Mutating a minibinder against an IS200-like transposase domain

The target is a transposase IS200-like domain-containing protein from Bacteroidota.

Target sequence: MSYVKIWLHCVWCVKDRAYHIPHSFRSELLKHFRANTEDKNIHLDFINAHENHVHALINMGKQQNISTIMQYLKGESSFWINSLNMFPYHFTWQDDYYAVSIGQSQVERVRKYIQDQDAHHQRITLDDEIKQLEEKYGFERLKD

Starting binder sequence: QEEEEEEEEERERRRREYRVQLAYTQRNKKRKERRLKDGGLSPEERKQIERLIALIAMFIQDYKEELAQ

In silico complex, binder last:
Amino acid sequence: MSYVKIWLHCVWCVKDRAYHIPHSFRSELLKHFRANTEDKNIHLDFINAHENHVHALINMGKQQNISTIMQYLKGESSFWINSLNMFPYHFTWQDDYYAVSIGQSQVERVRKYIQDQDAHHQRITLDDEIKQLEEKYGFERLKD
Amino acid sequence: QEEEEEEEEERERRRREYRVQLAYTQRNKKRKERRLKDGGLSPEERKQIERLIALIAMFIQDYKEELAQ
């Protein structure tokens, strides 16, 4: 029996930042992600959404692959959102995403960070948050 | 001082984005309300459109609250 523990902090963004996810829709969106990760046997520990992006904490299984997980989550949800016929525009996620491995000892801190998303964005833009993640995790760039 | 000016400009840009989105969402709600008035809908179709209108009204309120801050 193999013991594999892979925790990932994932972030993906609405393609046109002028289109904001309304606060009253966020609960339904998050419920949809939780149901679909269950159906696909993706261990979604925690997820939260803000006006133009989503954070997820995922425990990836040894037979799973992050590009497939992210393609499914983003593609399925955008199809679902557009099928609701509730928005006056075509909803699309940005093609790129962030996925960073974290250690087991940091899981609770990341979960709390994701929980507190609205408080973080009172004073910090998405661009600033991405820069902080890049510095913390040693990225160069996730796009291009 | 330059950082404060950039933050103010960003807040103004965000407010403009919300105004545009509010306007589009209000037009979408009016379109669905007209669909109800024009008739020709099954009971299930009518119920679905009424549910959508209620949800869209909540989105409109969300955007108005963001603009009031």
């Amino acid at each position: 029996m193999s013991y594999v523990k892979i925790w990932l902090h994932c972030v993906w963004c609405v393609k046109d930042r002028a289109y904001h996810i309304p606060h009253s829709f966020r609960s339904e969106l998050l419920k949809h992600f939780r149901a679909n990760t269950e159906d696909k046997n993706i261990h979604l520990d925690f997820i939260n959404a803000h006006e133009n992006h989503v954070h997820a904490l995922i425990n990836m299984g040894k037979q799973q692959n992050i590009s497939t997980i992210m393609q499914y989550l983003k593609g399925e949800s955008s199809f679902w959102i557009n099928s609701l016929n509730m928005f006056p525009y075509h909803f699309t996620w940005q093609d790129d995403y962030y996925a960073v491995s974290i250690g087991q000892s940091q899981v609770e801190r990341v979960r709390k960070y994701i929980q507190d998303q609205d408080a973080h964005h009172q004073r910090i833009t998405l661009d600033d948050e991405i820069k902080q993640l890049e510095e913390k995790y040693g990225f160069e760039r996730l796009k291009d | 001082q330059e950082e404060e000016e950039e933050e103010e400009e960003e807040r103004e840009r965000r407010r403009r984005e919300y105004r545009v989105q509010l306007a589009y969402t209000q037009r979408n709600k009016k379109r669905k309300e007209r669909r109800l008035k024009d008739g020709g809908l099954s009971p299930e179709e009518r119920k679905q459109i009424e549910r959508l209108i209620a949800l869209i009204a909540m989105f409109i309120q969300d955007y108005k609250e963001e603009l009031a801050q």

All structures and binding outcomes described here come from calculation, and none has been measured in an experiment.

1. The starting design is the first reference, and the mutation is L to M at position 52, in the binder's second helix. L52 rests against target M86. The mutant is a poorer predicted binder and is not kept. It cannot be placed on the target with confidence, so its contacts are unknown. Both side chains are hydrophobic, but branched leucine may support this edge of the interface better than the more flexible methionine.

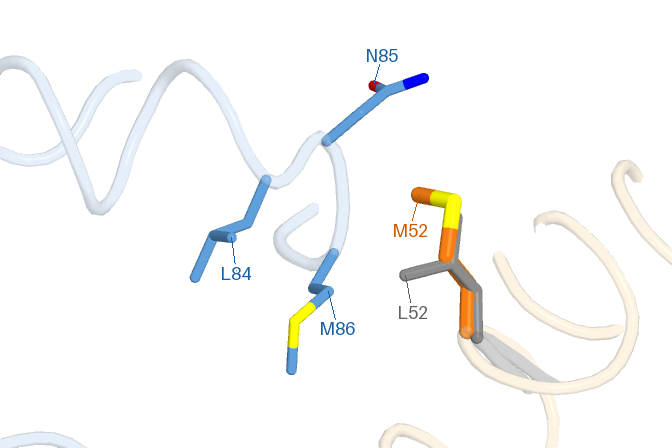
L to M at position 52, laid onto the reference pose beside target L84, N85 and M86, with the old side chain in gray, the new one in orange and target residues in blue. Only one of the repeated predictions is pictured each time, with dashes for its possible hydrogen bonds; some don't hold up in repeat predictions, and the text doesn't count them.

2. Two mutations in the second helix are combined: M to F at position 58 and D to L at position 62. M58 touches target S24, while D62 lies against target H23 and S24, hydrogen bonding to both backbones and to the serine side chain. Predicted affinity falls sharply, and the reference stands. No reliable pose emerges. Leucine cannot make the hydrogen bonds of aspartate, which is a likely cost, although the ring at position 58 may also contribute.

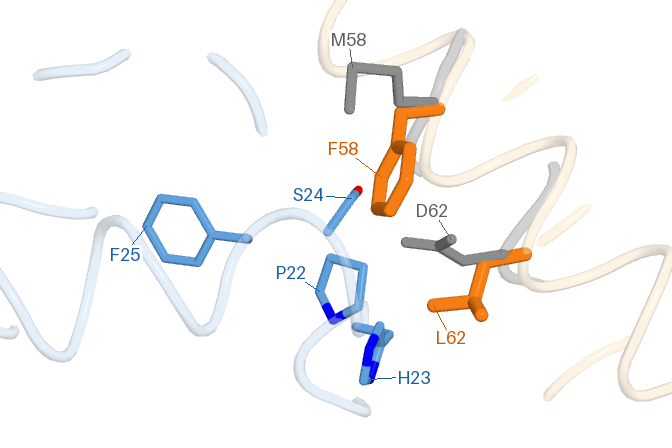
M to F at position 58 and D to L at position 62, laid onto the reference pose near target P22, H23, S24 and F25.

3. In the first helix, the mutations are E to L at position 17 and Y to F at position 24. Binder E17 contacts target A18 and hydrogen bonds to target H20, and binder Y24 lies against target P88. The calculation favors this mutant, which becomes the reference. L17 gives up the hydrogen bond but packs along target A18, Y19 and H20, while F24 keeps the contact with P88. Less polar side chains may be cheaper to bury against these loops, though the gain cannot be assigned to either mutation.

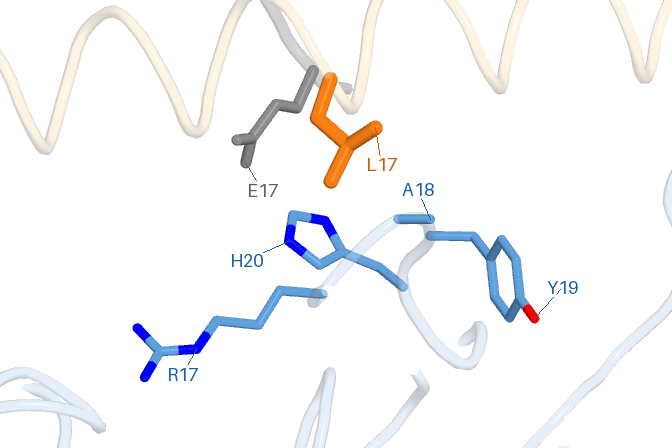
E to L at position 17, shown with target R17, A18, Y19 and H20.

4. The mutation is Q to S at position 21, in the first helix. Q21 lies across target Y19 and H20 and hydrogen bonds to the H20 backbone. The predicted effect is strongly negative, so glutamine stays. The model finds no dependable arrangement for the complex. Serine is also polar, but it is probably too short to reach the backbone or to cover the same surface.

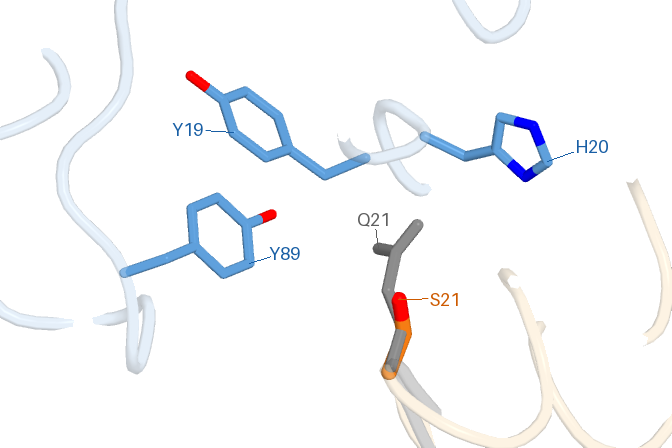
Q to S at position 21, laid onto the reference pose with target Y19, H20 and Y89.

5. This mutant pairs F to G at position 24 with D to F at position 62. Binder F24 covers target P88, and D62 makes the hydrogen bonds to target H23 and S24. It is a much poorer predicted binder and is discarded. Its position on the target is uncertain, and either mutation could be responsible. Glycine removes a packing surface and tends to destabilize helices, while phenylalanine offers the backbone no hydrogen-bonding partner.

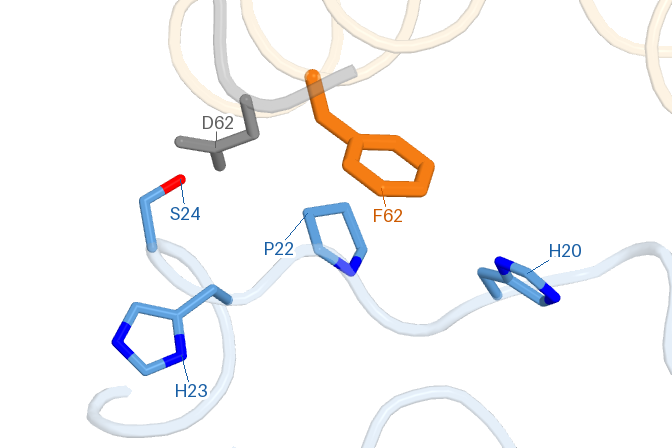
D to F at position 62, shown with target H20, P22, H23 and S24.

6. The mutation is Q to R at position 21, replacing the glutamine that touches target Y19 and H20 and bonds to the H20 backbone. The calculation strongly disfavors the mutant, and the reference is unchanged. R21 hydrogen bonds to the backbones of target A18 and H20 and still packs against H20. Elsewhere, binder E10 gains a salt bridge to target R17, binder R14 a hydrogen bond to H20, and binder F24 a contact with target F87. However, R21 does not touch Y19, binder L17 leaves Y19 and H20, and R14 loses its packing against target E51. The lost packing may matter, but the contacts do not readily explain so large a drop.

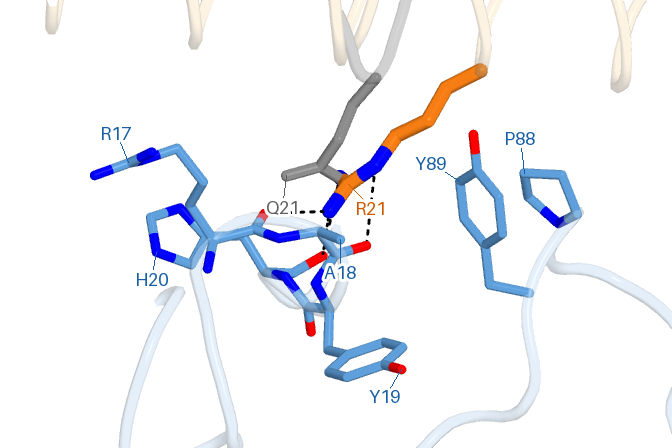
Q to R at position 21, shown with target R17, A18, Y19, H20, P88 and Y89.

7. The mutation is E to M at position 6, near the start of the first helix, where the glutamate has no lasting contact with the target. Predicted affinity is essentially unchanged, and the reference is retained. M6 makes no stable contact either, so this position probably lies too far from the interface for the change to matter.

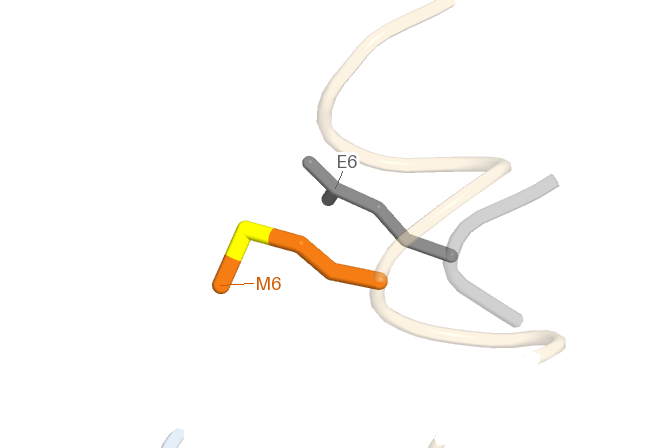
E to M at position 6, with no target residue near enough to be drawn.

8. The mutations are Q to H at position 21 and F to W at position 59. Q21 engages target Y19 and H20, while F59, in the second helix, sits among target P22, F25, M86 and F87. Predicted affinity drops steeply, and neither mutation is kept. The complex cannot be modelled with confidence. Tryptophan may be too large for this hydrophobic site, and histidine may not reproduce the backbone bond of glutamine, but their effects cannot be separated.

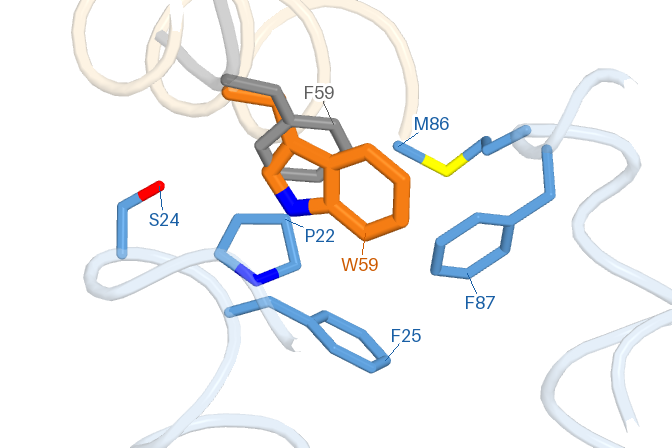
F to W at position 59, shown with target P22, S24, F25, M86 and F87.

9. Three mutations are combined: Q to R at position 21, K to R at position 32 and D to E at position 62. Q21 bonds to the backbone of target H20, K32 in the first helix to that of target N85, and D62 to those of target H23 and S24. The mutant is a better predicted binder and takes over as the reference. R21 bonds to the A18 and H20 backbones, and R32 reaches the backbone of target L84 as well as N85. E62 preserves the aspartate's hydrogen bonds and now packs against target P22 and H23. Binder V20 and F24 gain contacts with target P88 and M86, respectively, and binder E10 pairs with target R17. As in mutant 6, binder L17 and R14 lose packing. Since R21 alone was strongly disfavored, R32, E62 or both appear to compensate for it or to provide a setting that suits it.

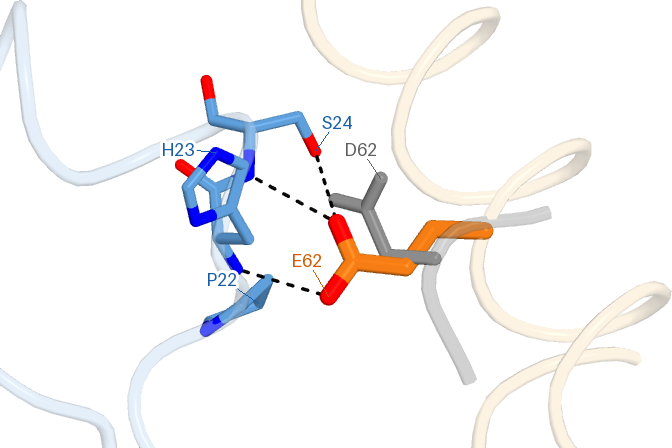
D to E at position 62, shown with target P22, H23 and S24.

10. The mutations are L to V at position 17, E to Y at position 62 and Y to L at position 63. Binder L17 touches target A18, E62 bonds to target H23 and S24, and Y63 rests on target P22. The predicted effect is large and negative, leaving the reference in place. No trustworthy pose is obtained. Loss of the carboxylate at position 62 is a plausible cause, shared with mutants 2 and 5, though the smaller side chains at positions 17 and 63 may also pack less well.

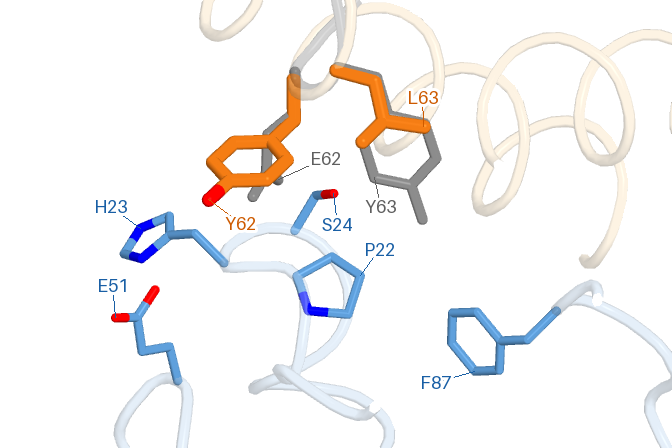
E to Y at position 62 and Y to L at position 63, laid onto the reference pose with target P22, H23, S24, E51 and F87.

11. This mutant carries E to D at position 10, F to N at position 24 and F to I at position 59. E10 forms the salt bridge with target R17, binder F24 spans target M86, F87 and P88, and F59 contacts target P22, S24, F25, M86 and F87. It is strongly disfavored by the calculation and is set aside. D10 loses the bridge, N24 touches only P88, and I59 reaches only P22 and M86. Binder V20 leaves P88, and binder Y63 trades its packing on P22 for a hydrogen bond to target H20. Removing both rings probably leaves the hydrophobic center of the interface poorly filled.

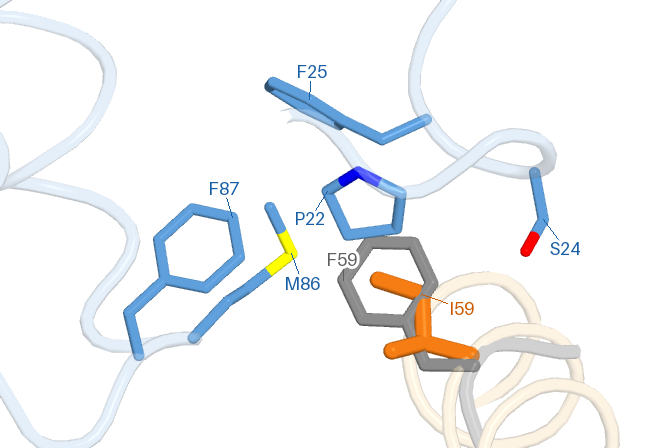
F to I at position 59, shown with target P22, S24, F25, M86 and F87.

12. The mutations are L to F at position 52 and F to Y at position 59. L52 only grazes target L84 and M86, whereas F59 is surrounded by target P22, S24, F25, M86 and F87. Predicted affinity falls a long way, and the reference holds. The calculation does not settle on a credible pose. The tyrosine hydroxyl may be hard to bury in a largely nonpolar site, and a ring at position 52 may crowd its neighbors.

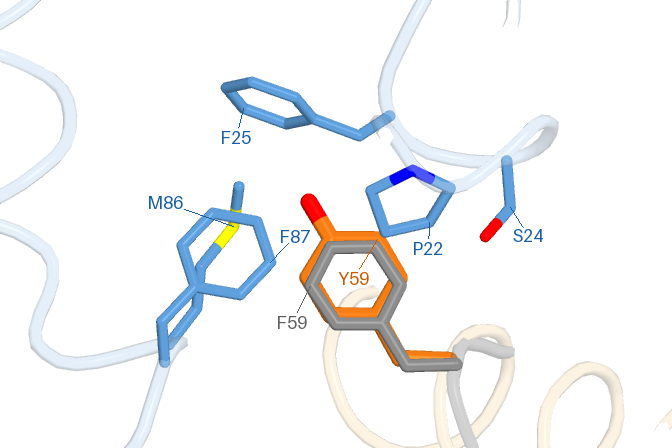
F to Y at position 59, shown with target P22, S24, F25, M86 and F87.

13. Here N to H at position 28 accompanies F to L at position 59. Binder N28, in the first helix, hydrogen bonds to the backbone of target N85, and F59 fills the site between target P22 and F87. The result is a far poorer predicted binder, which is not carried forward. H28 keeps the backbone bond and packs against target N85 and M86, and binder F24 also touches N85. L59 retains target P22, S24 and M86 but misses F25 and F87. The E10 salt bridge disappears, as do the bonds from binder R21 to target A18 and from binder R32 to N85. Like isoleucine, leucine seems unable to replace the ring's aromatic contacts, although H28 may share in the loss.

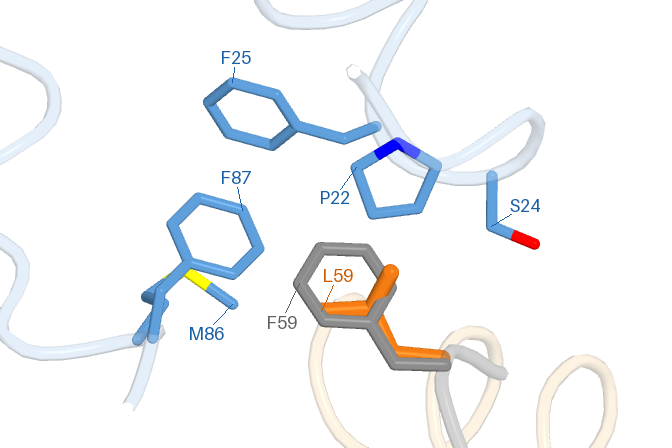
F to L at position 59, shown with target P22, S24, F25, M86 and F87.

14. The mutation is Y to F at position 63, which removes the hydroxyl from a ring resting on target P22. The predicted effect is negative, and tyrosine is retained. F63 still contacts P22, but binder E10 loses its salt bridge to target R17 and binder R21 its bond to the target A18 backbone. These changes in the other helix may reflect a small shift of the binder. The local contacts do not show why the hydroxyl matters.

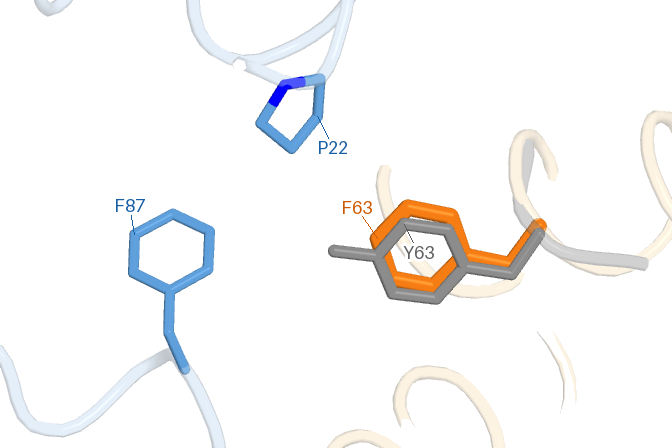
Y to F at position 63, shown with target P22 and F87.

15. The mutations are E to S at position 7 and L to P at position 17. Binder E7 has no persistent target contact, and binder L17 touches target A18. The predicted effect is about neutral, so the reference stays. Neither S7 nor P17 holds a contact, and the salt bridges from binder E10 to target R17 and from binder R14 to target E51 are lost. These interactions apparently contribute little, perhaps because they are exposed to water.

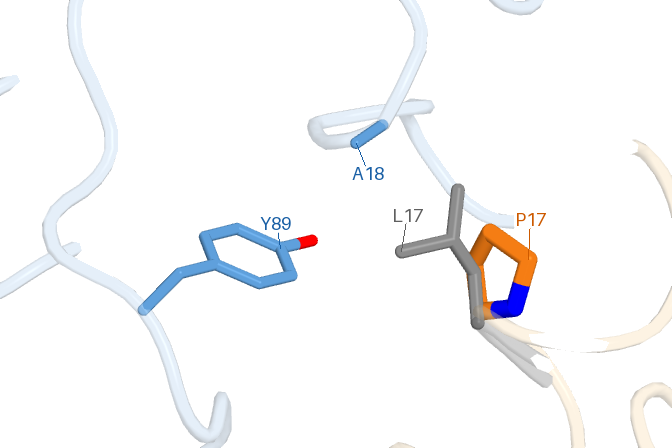
L to P at position 17, shown with target A18 and Y89.

16. The mutation is L to P at position 17 alone, again replacing the leucine that touches target A18. The calculation shows no clear preference, and leucine remains in the reference. P17 makes no lasting contact, and the same salt bridges vanish, so the serine in mutant 15 was not masking a penalty. Proline usually disrupts a helix, and its tolerance here suggests that the predicted interface depends little on this stretch.

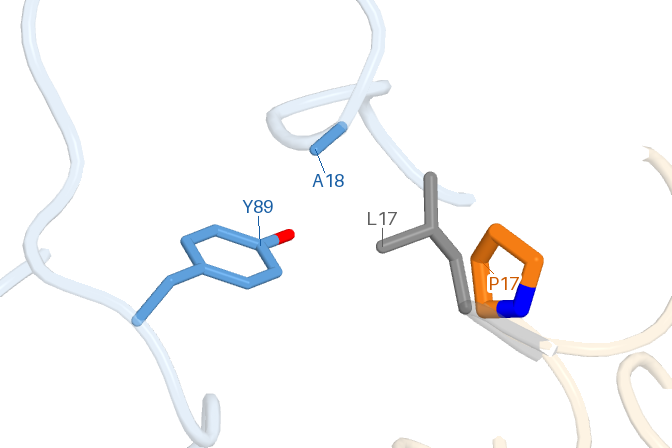
L to P at position 17 as a single mutation, shown with target A18 and Y89.

17. This mutant combines F to L at position 24 with E to W at position 62. Binder F24 lies across target M86, F87 and P88, and E62 bonds to target H23 and S24. Predicted affinity is much lower, and both mutations are dropped. The binder has no well-defined placement. Tryptophan cannot accept hydrogen bonds as a carboxylate does, and leucine may cover less of the loop around P88, so both are possible causes.

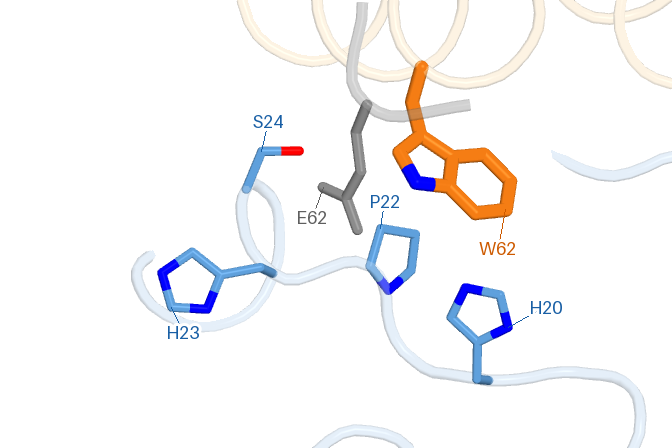
E to W at position 62, shown with target H20, P22, H23 and S24.

18. The mutations are E to D at position 10, R to Y at position 14 and F to I at position 59. E10 pairs with target R17, R14 pairs with target E51 and bonds to target H20, and F59 contacts target P22, S24, F25, M86 and F87. The calculation heavily disfavors the mutant, so the reference is kept. D10 and Y14 make no steady contacts, I59 touches only P22 and M86, and binder R32 loses its bond to target N85. Because mutants 15 and 16 lose both salt bridges without a clear cost, the missing ring at position 59 is the likelier cause.

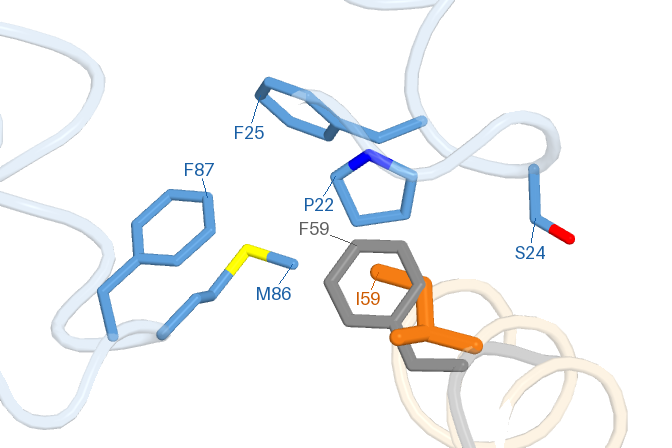
F to I at position 59, drawn for the mutant that also carries D10 and Y14, with target P22, S24, F25, M86 and F87.

19. The mutation is I to L at position 56, in the second helix, where isoleucine lies against target M86. Predicted affinity rises, and the mutant becomes the reference. L56 touches the same methionine, while binder Y18 gains a hydrogen bond to target H20 and binder R32 loses its bond to the target N85 backbone. Leucine suits a helix better than the beta-branched isoleucine and may fit M86 more comfortably, but the contacts alone do not establish the reason.

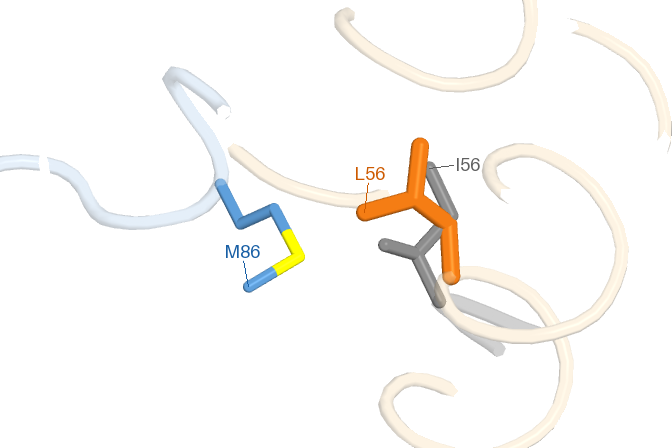
I to L at position 56, shown with target M86.

Mutant 19 is the best design overall, a far better predicted binder than the starting design, with a confidently modelled interface. It differs from the start at L17, R21, F24, R32, L56 and E62.

Final binder sequence: QEEEEEEEEERERRRRLYRVRLAFTQRNKKRRERRLKDGGLSPEERKQIERLIALLAMFIQEYKEELAQ

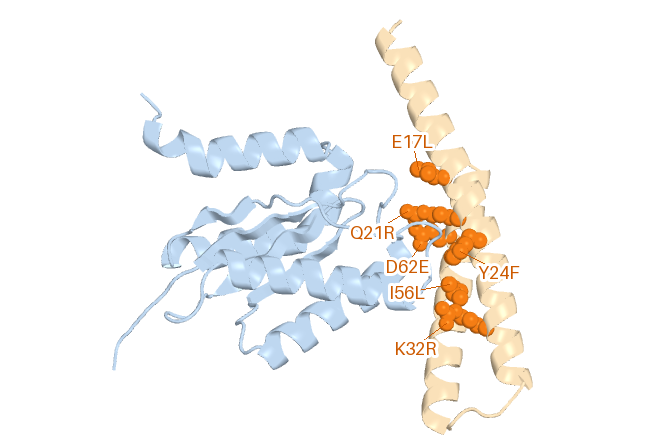
The whole final complex, with the target in pale blue, the binder in pale orange and the side chains that differ from the start as orange spheres.

Against this target, the predictions favor a hydrophobic center bordered by hydrogen bonds to the target's backbone. Binder F59 sits among target P22, S24, F25, M86 and F87, and binder F24 covers target M86, F87 and P88. Every mutant replacing either phenylalanine is strongly disfavored, though always with other mutations present. Around target M86, leucine is preferred to isoleucine at binder position 56 and to methionine at position 52, with binder L55 adding further packing. Tyrosine is preferred to phenylalanine at position 63, against target P22.

At the border, the calculations favor a carboxylate at binder position 62, glutamate in the best design, to bond with target H23 and S24. Position 21 appears to need a long polar side chain that reaches the target H20 backbone: glutamine serves, while arginine is favored only in company with R32 and E62. Binder N28 and R32 bond to the backbones of target N85 and L84. Positions 6 and 7, the contact at position 17 and the outlying salt bridges seem to matter little. The predictions argue against hydrophobic or aromatic residues at position 62, a short side chain at position 21, and smaller, larger or more polar substitutes for the phenylalanine at position 59.